Mutating a nanobody against phosphoribosyl-ATP pyrophosphatase

The target is phosphoribosyl-ATP pyrophosphatase from Hyphomicrobiales: MKNIDYLEKLTETIKNNSFKDVEVSYTAKLIGDIEYLSKKIGEEAAEVIVAAMSKDKDNLKREAADLIYHLMVLLEQGNLSIDDVCGELMRRRGVSGHEEKSSRK

The starting nanobody, numbered sequentially along its chain, is: EVQLVESGGGLVQPGGSLRLSCAASGFTFSSHAMSWVRQAPGKGLEWVATILALGTRTDYVDSVKGRFTISRDNAKKSLYLQMNSLRAEDTAVYYCAKGYRSKNKYPYRGQGTLVTVSS

Modelled complex:
Amino acid sequence: MKNIDYLEKLTETIKNNSFKDVEVSYTAKLIGDIEYLSKKIGEEAAEVIVAAMSKDKDNLKREAADLIYHLMVLLEQGNLSIDDVCGELMRRRGVSGHEEKSSRK
Amino acid sequence: EVQLVESGGGLVQPGGSLRLSCAASGFTFSSHAMSWVRQAPGKGLEWVATILALGTRTDYVDSVKGRFTISRDNAKKSLYLQMNSLRAEDTAVYYCAKGYRSKNKYPYRGQGTLVTVSS
């Protein structure tokens, strides 16, 4: 089993924890408050940038994992998953980044 | 200030239906999960249902699944609870609560509306 396959398990974990008591589930705290969750995503993105600039490979891995997790919780809030994001990325196959951004207008 | 005002309670016979409403103000309603909690006479607070901010997912305590439906209208800043097939054990004061499921505390809740299920 490849480590990337864990994202499917993590999706199910996020779903199962979404309605647990917020005193014992960080996922429940995040999914219940979009303002707080959005702030955390911004903070984790900044930490990824700091890690990349400092060339700290282990910290970059850790901060990227934190960002991915918080993004996955936000997706679940909107009844989406990382699999849906992969579907969008697959749709873009063969289209340049510049071309795709123009067509999203 | 967070303000939550429940309405729609009353006396109903077993097997009957009732629809509770909650008017919310003083916070960004569409950014927060909302819950219904209830307190039966002589008991503590019991979580009943929660609906996520966008209305995309809901969950219920097992004893009301299939009978109660939580919903929200973000444009009207309103939360609802449709209660069908009511039973005597559903008798309680029902509170609208802002935010998270928590078995210990719901600091942002209204004054409640009484539902009495009796013959």

Every structure and change in binding described here is computed, and none has been measured.

The first variant combines H32A in CDR1 with D59W in CDR2, and the predicted effect is negative. Originally, binder H32 grazes target G32, D33 and E35, while D59 rests against target F19. The mutant has no reliable modelled placement. Tryptophan may be too bulky beside F19, but the loss of the histidine could also be responsible. The starting design remains the current lead.

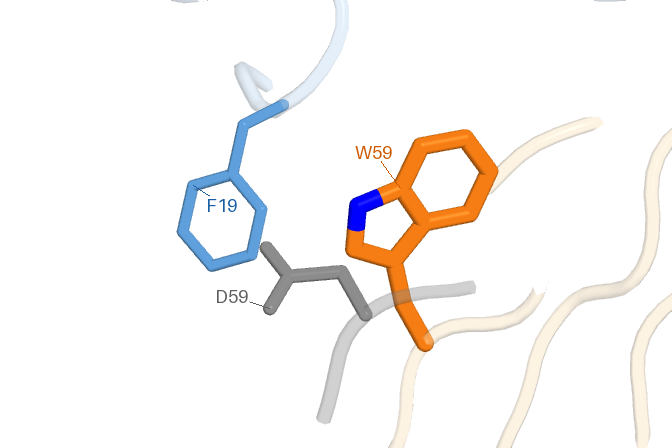
Binder D59W beside target F19, with the old side chain in gray, the new one in orange and the target in blue. In every panel, a dashed line is a polar contact in that particular model; the discussion ignores those that don't recur across predictions.

Pairing L52V in CDR2 with R101G in CDR3 has a strongly negative predicted effect. In the current lead, L52 nestles against target F19, I31 and Q77, and R101 makes a backbone-to-backbone hydrogen bond with target V22. The variant cannot be placed with confidence. Valine may fall short of that largely hydrophobic patch, or glycine may loosen CDR3. Neither is kept.

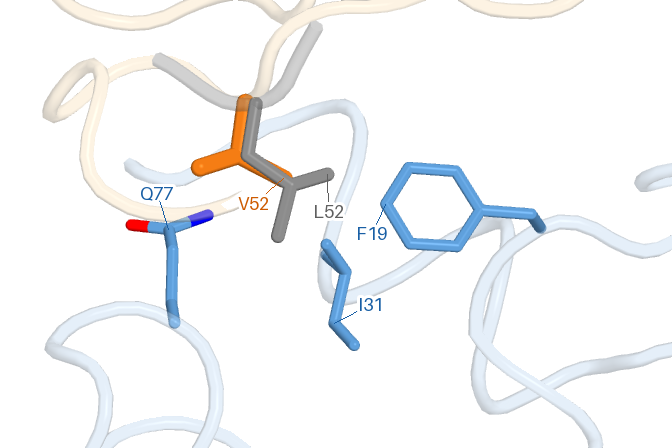
Binder L52V with target F19, I31 and Q77.

With D59N alone, the predicted effect is neutral. Asparagine lies against target F19 just as aspartate does, which suggests that this contact does not need the negative charge. D59 stays.

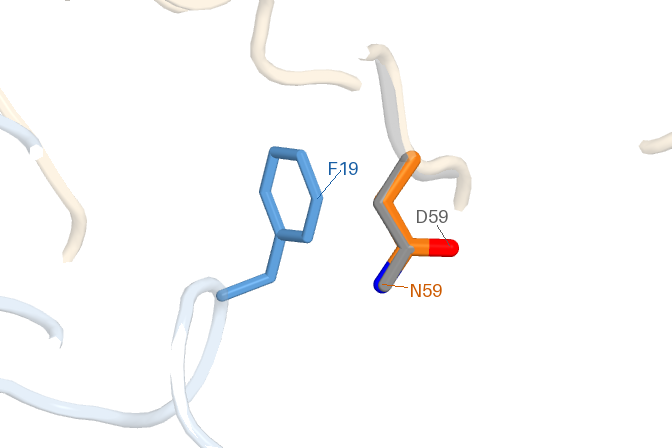
Binder D59N next to target F19.

Next come L54M and T58S, both in CDR2, and their predicted effect is positive. Methionine keeps the leucine's contact with target I34 and also reaches target Q77, to which its backbone now hydrogen-bonds. Binder position 58 only brushes target F19, before and after. The longer, more flexible methionine is the likelier explanation, although the mutations are not tested separately. Both pass into the current lead.

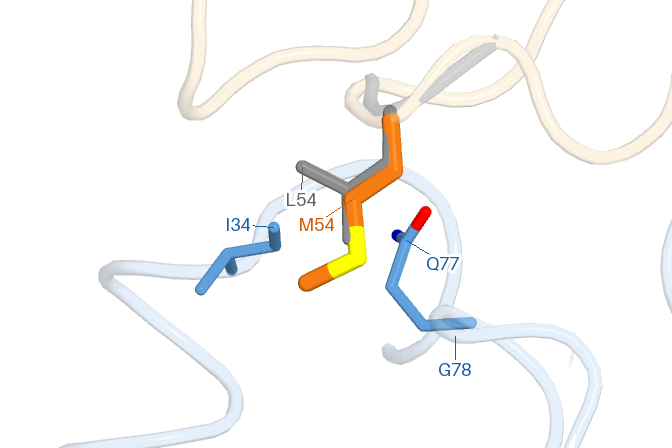
Binder L54M with target I34, Q77 and G78.

For M54F together with K103G in CDR3, the predicted effect is negligible. Phenylalanine retains the methionine's contacts and adds target G78, while binder T56 loses its packing against target G78 and N79. K103 only skims target D21 and E23, whereas the glycine backbone hydrogen-bonds to D21. Binder R57 also picks up target N79, and binder Y100 engages target S18. The rearrangement brings no net gain, so the current lead stands.

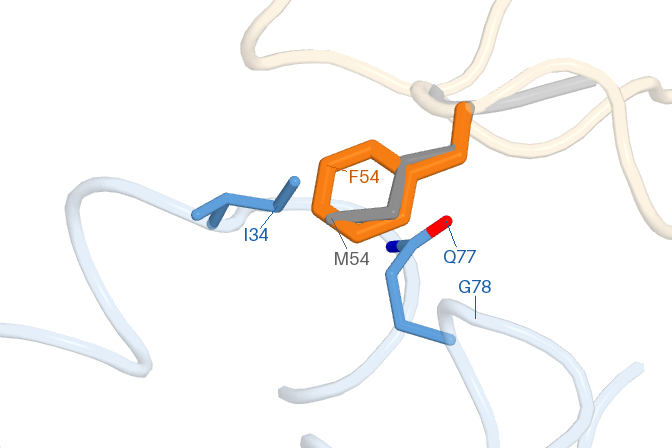
Binder M54F near target I34, Q77 and G78.

The CDR1 mutations S30K and S31K give a negative predicted effect and are dropped. The contacts do not explain why. Binder position 30 still hardly meets target I34, and position 31 keeps both its backbone hydrogen bond with I34 and its packing against target E35. Neither lysine forms a salt bridge with that glutamate.

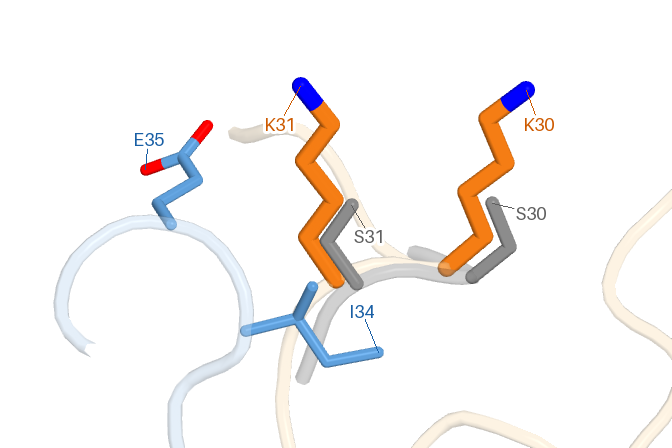
Binder S31K and S30K with target I34 and E35.

When R101Y is combined with K103A, the predicted effect is neutral. In the current lead, R101 lies against target D21, forms a salt bridge with it and bonds to the backbone of target V22. Tyrosine holds no consistent contact, alanine only grazes D21, and binder S102 loses its hydrogen bond to target E23. These polar contacts seem to contribute little, perhaps because water competes for them. Neither mutation is adopted.

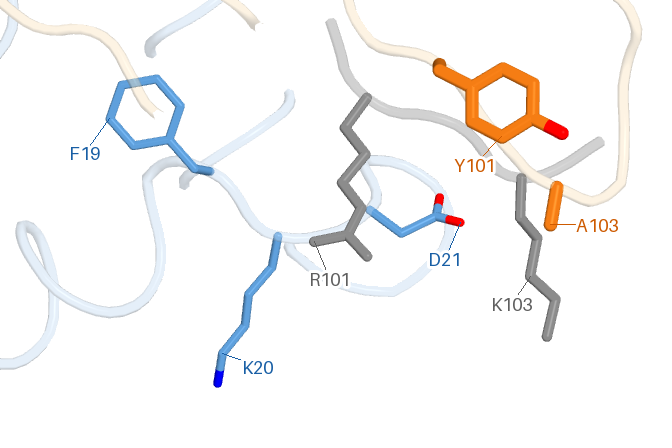
Binder R101Y and K103A with target F19, K20 and D21.

The predicted effect of L52Q on its own is strongly negative. Leucine sits against target F19, I31 and Q77, but with glutamine no dependable model of the complex emerges. Burying a polar amide against phenylalanine and isoleucine is probably costly. Here the loss belongs to position 52 alone, which makes L52V a plausible culprit in the earlier pair. L52 is retained.

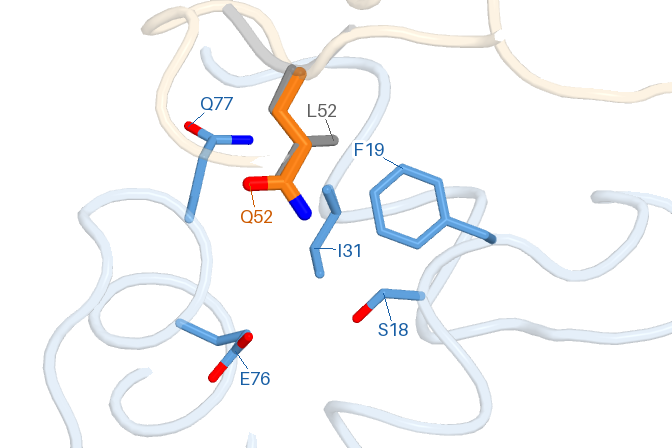
Binder L52Q among target S18, F19, I31, E76 and Q77.

M54F is then paired with R101Q, for a positive predicted effect. The phenyl ring covers target I34, Q77 and G78, and the backbone hydrogen bond to Q77 persists. Glutamine gives up the salt bridge but still touches target D21 and keeps the backbone bond with target V22. Binder T56 again loses its packing on target G78 and N79, while R57 gains N79 and a hydrogen bond to the backbone of target E76, and binder Y100 reaches target A28. Since M54F is neutral alongside K103G, the ring cannot simply take the credit. Both mutations join the current lead.

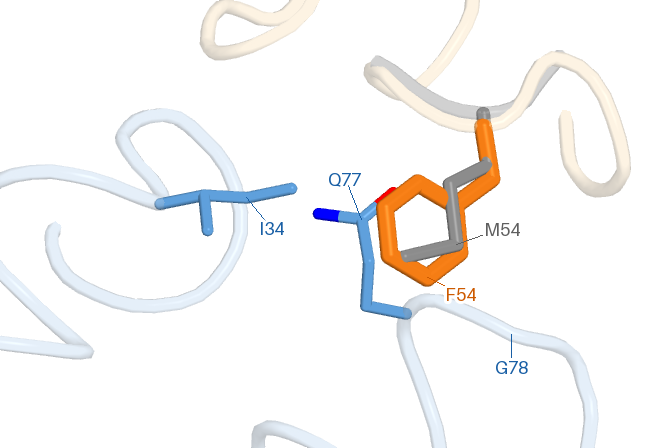
Binder M54F alongside target I34, Q77 and G78.

H32Y has essentially no predicted effect. Like the histidine in the current lead, tyrosine leans on target D33, and it adds a hydrogen bond to target E35. Meanwhile binder Y100 loses contact with target A28 and I31, which may offset the new bond. The histidine stays.

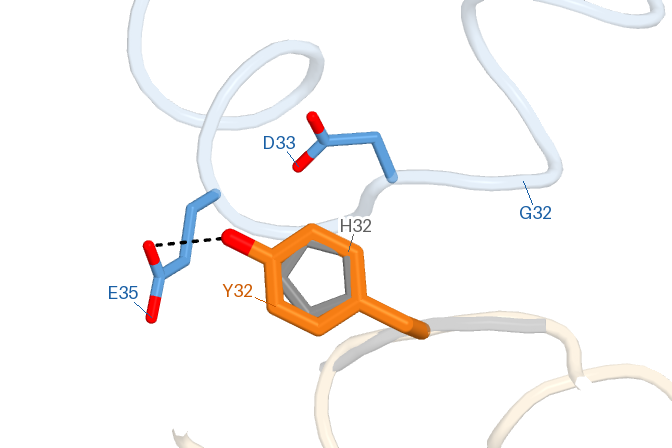
Binder H32Y with target G32, D33 and E35.

For K103R, the predicted effect is also neutral. Lysine rests against target E23 in the current lead, whereas arginine only brushes target D21, and binder Y100 loses target I31. With glycine and alanine also appearing here in neutral variants, position 103 looks permissive. The current lead is unchanged.

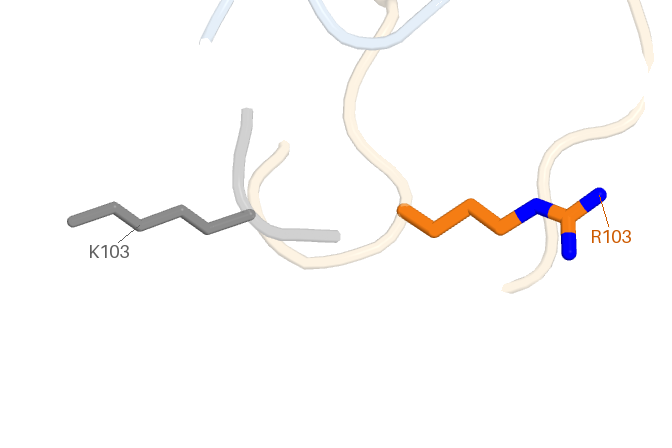
Binder K103R, with the old binder laid onto the new pose and no target residue close enough to be drawn.

Introducing R57F and D59Q in CDR2 produces a large negative predicted effect. In the current lead, R57 hydrogen-bonds to target S18 and to the backbones of target K15 and E76, while lying against F19 and N79. Binder D59 also touches F19. The variant's position on the target is uncertain. A phenyl ring cannot replace arginine's hydrogen bonds, and the tolerance of D59N further points to R57F, though the longer glutamine may contribute. Both are discarded.

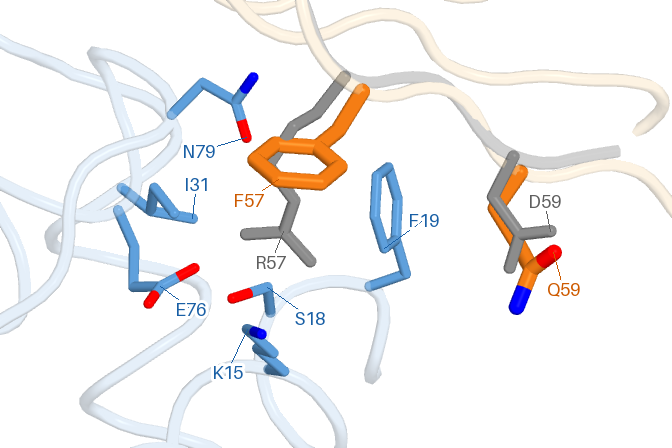
Binder R57F and D59Q with target K15, S18, F19, I31, E76 and N79.

With T28H in CDR1 and A53T in CDR2, the predicted effect is negative. Histidine loses the hydrogen bond from binder T28 to target E35. At position 53, threonine keeps the backbone bond to target Q77 but trades alanine's contact with target I34 for packing and further hydrogen bonding with Q77. Binder F54 and T56 lose their own hydrogen bonds to Q77, and Y100 loses target I31. The branched threonine may disturb its neighbors, but either mutation could be responsible, and neither is carried forward.

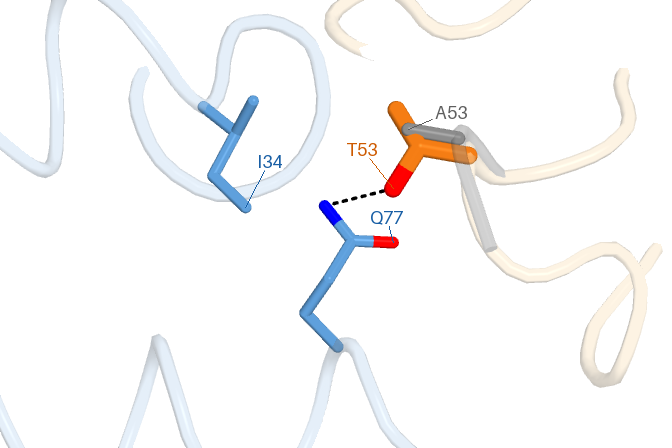
Binder A53T with target I34 and Q77.

H32K comes out neutral in its predicted effect. Lysine preserves the histidine's packing against target D33 and forms salt bridges with both D33 and E35, while binder Q101 loses its backbone bond with target V22. The charge suits this acidic patch, but the cost of shedding water may cancel the benefit. H32 remains.

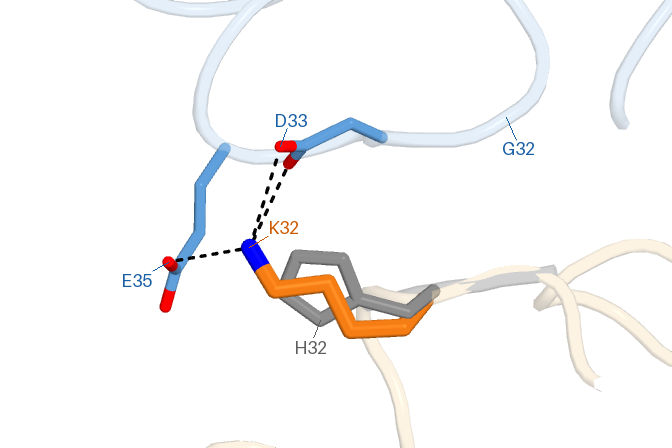
Binder H32K near target G32, D33 and E35.

The CDR3 mutation Y100M has a positive predicted effect. Tyrosine hydrogen-bonds to the backbone of target S18 and contacts target F19, V22, A28, I31 and G32. Methionine retains only F19, V22 and G32, so the contacts alone do not account for the gain. A flexible, nonpolar side chain may fit this surface with less strain, and it has no hydroxyl to bury. This variant becomes the current lead.

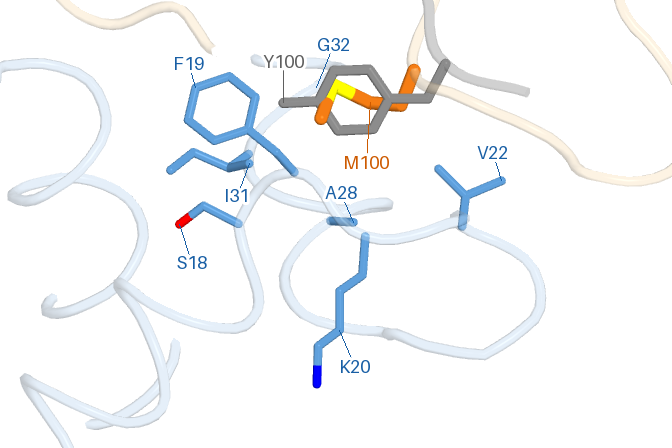
Binder Y100M among target S18, F19, K20, V22, A28, I31 and G32.

Together, S31L and T56N have no appreciable predicted effect. Leucine keeps the serine's backbone bond with target I34 and its contact with target E35, and adds packing against I34. Asparagine loses the threonine's hydrogen bond to the backbone of target Q77 and merely skims that region. Elsewhere, binder H32, Q101 and K105 gain polar contacts with target E35, the F19 backbone and E23, respectively, while binder L52 loses target Q77 and R57 loses target S18 and N79. Gains and losses appear to balance, and neither mutation is kept.

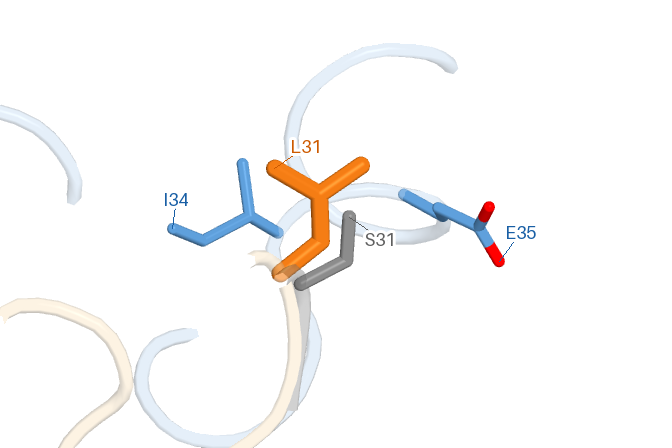
Binder S31L with target I34 and E35.

The best design overall carries L54F, T58S, Y100M and R101Q, whose combined predicted effect relative to the start is strongly positive, and its interface is modelled with confidence. Its sequence is: EVQLVESGGGLVQPGGSLRLSCAASGFTFSSHAMSWVRQAPGKGLEWVATILAFGTRSDYVDSVKGRFTISRDNAKKSLYLQMNSLRAEDTAVYYCAKGMQSKNKYPYRGQGTLVTVSS

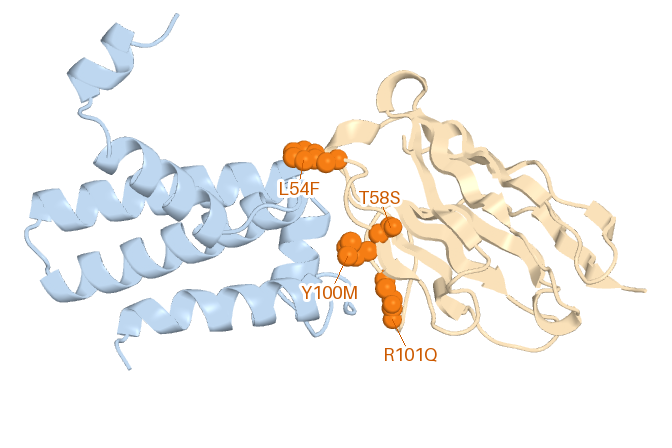
The whole final complex, with the target in pale blue, the binder in pale orange and the side chains that differ from the start as orange spheres.

Against this target, the predictions favor a binder that covers the surface around target F19, I31, I34 and Q77 with CDR2. Leucine at binder position 52 is the clearest preference, and arginine at 57 appears valuable for its hydrogen bonds around target S18 and E76. The favored designs have a small alanine at 53 and a large hydrophobic residue, methionine or phenylalanine, at 54, although neither position is changed in isolation. In CDR3, methionine at 100 is preferred to tyrosine against target F19, V22 and G32, while positions 101 and 103 do not seem to need a positive charge. In CDR1, the best design keeps backbone hydrogen bonds from binder S31 and A33 to target I34 and G32, along with the bond from T28 to target E35.

The predictions disfavor polar glutamine at binder position 52. Paired mutations also counsel caution with valine at 52, phenylalanine at 57, tryptophan at 59, lysines at 30 and 31, and T28H with A53T. Extra polar contacts with target D33 and E35 bring no predicted gain, so the better prospect is to refine the nonpolar fit while preserving the hydrogen bonds of CDR2.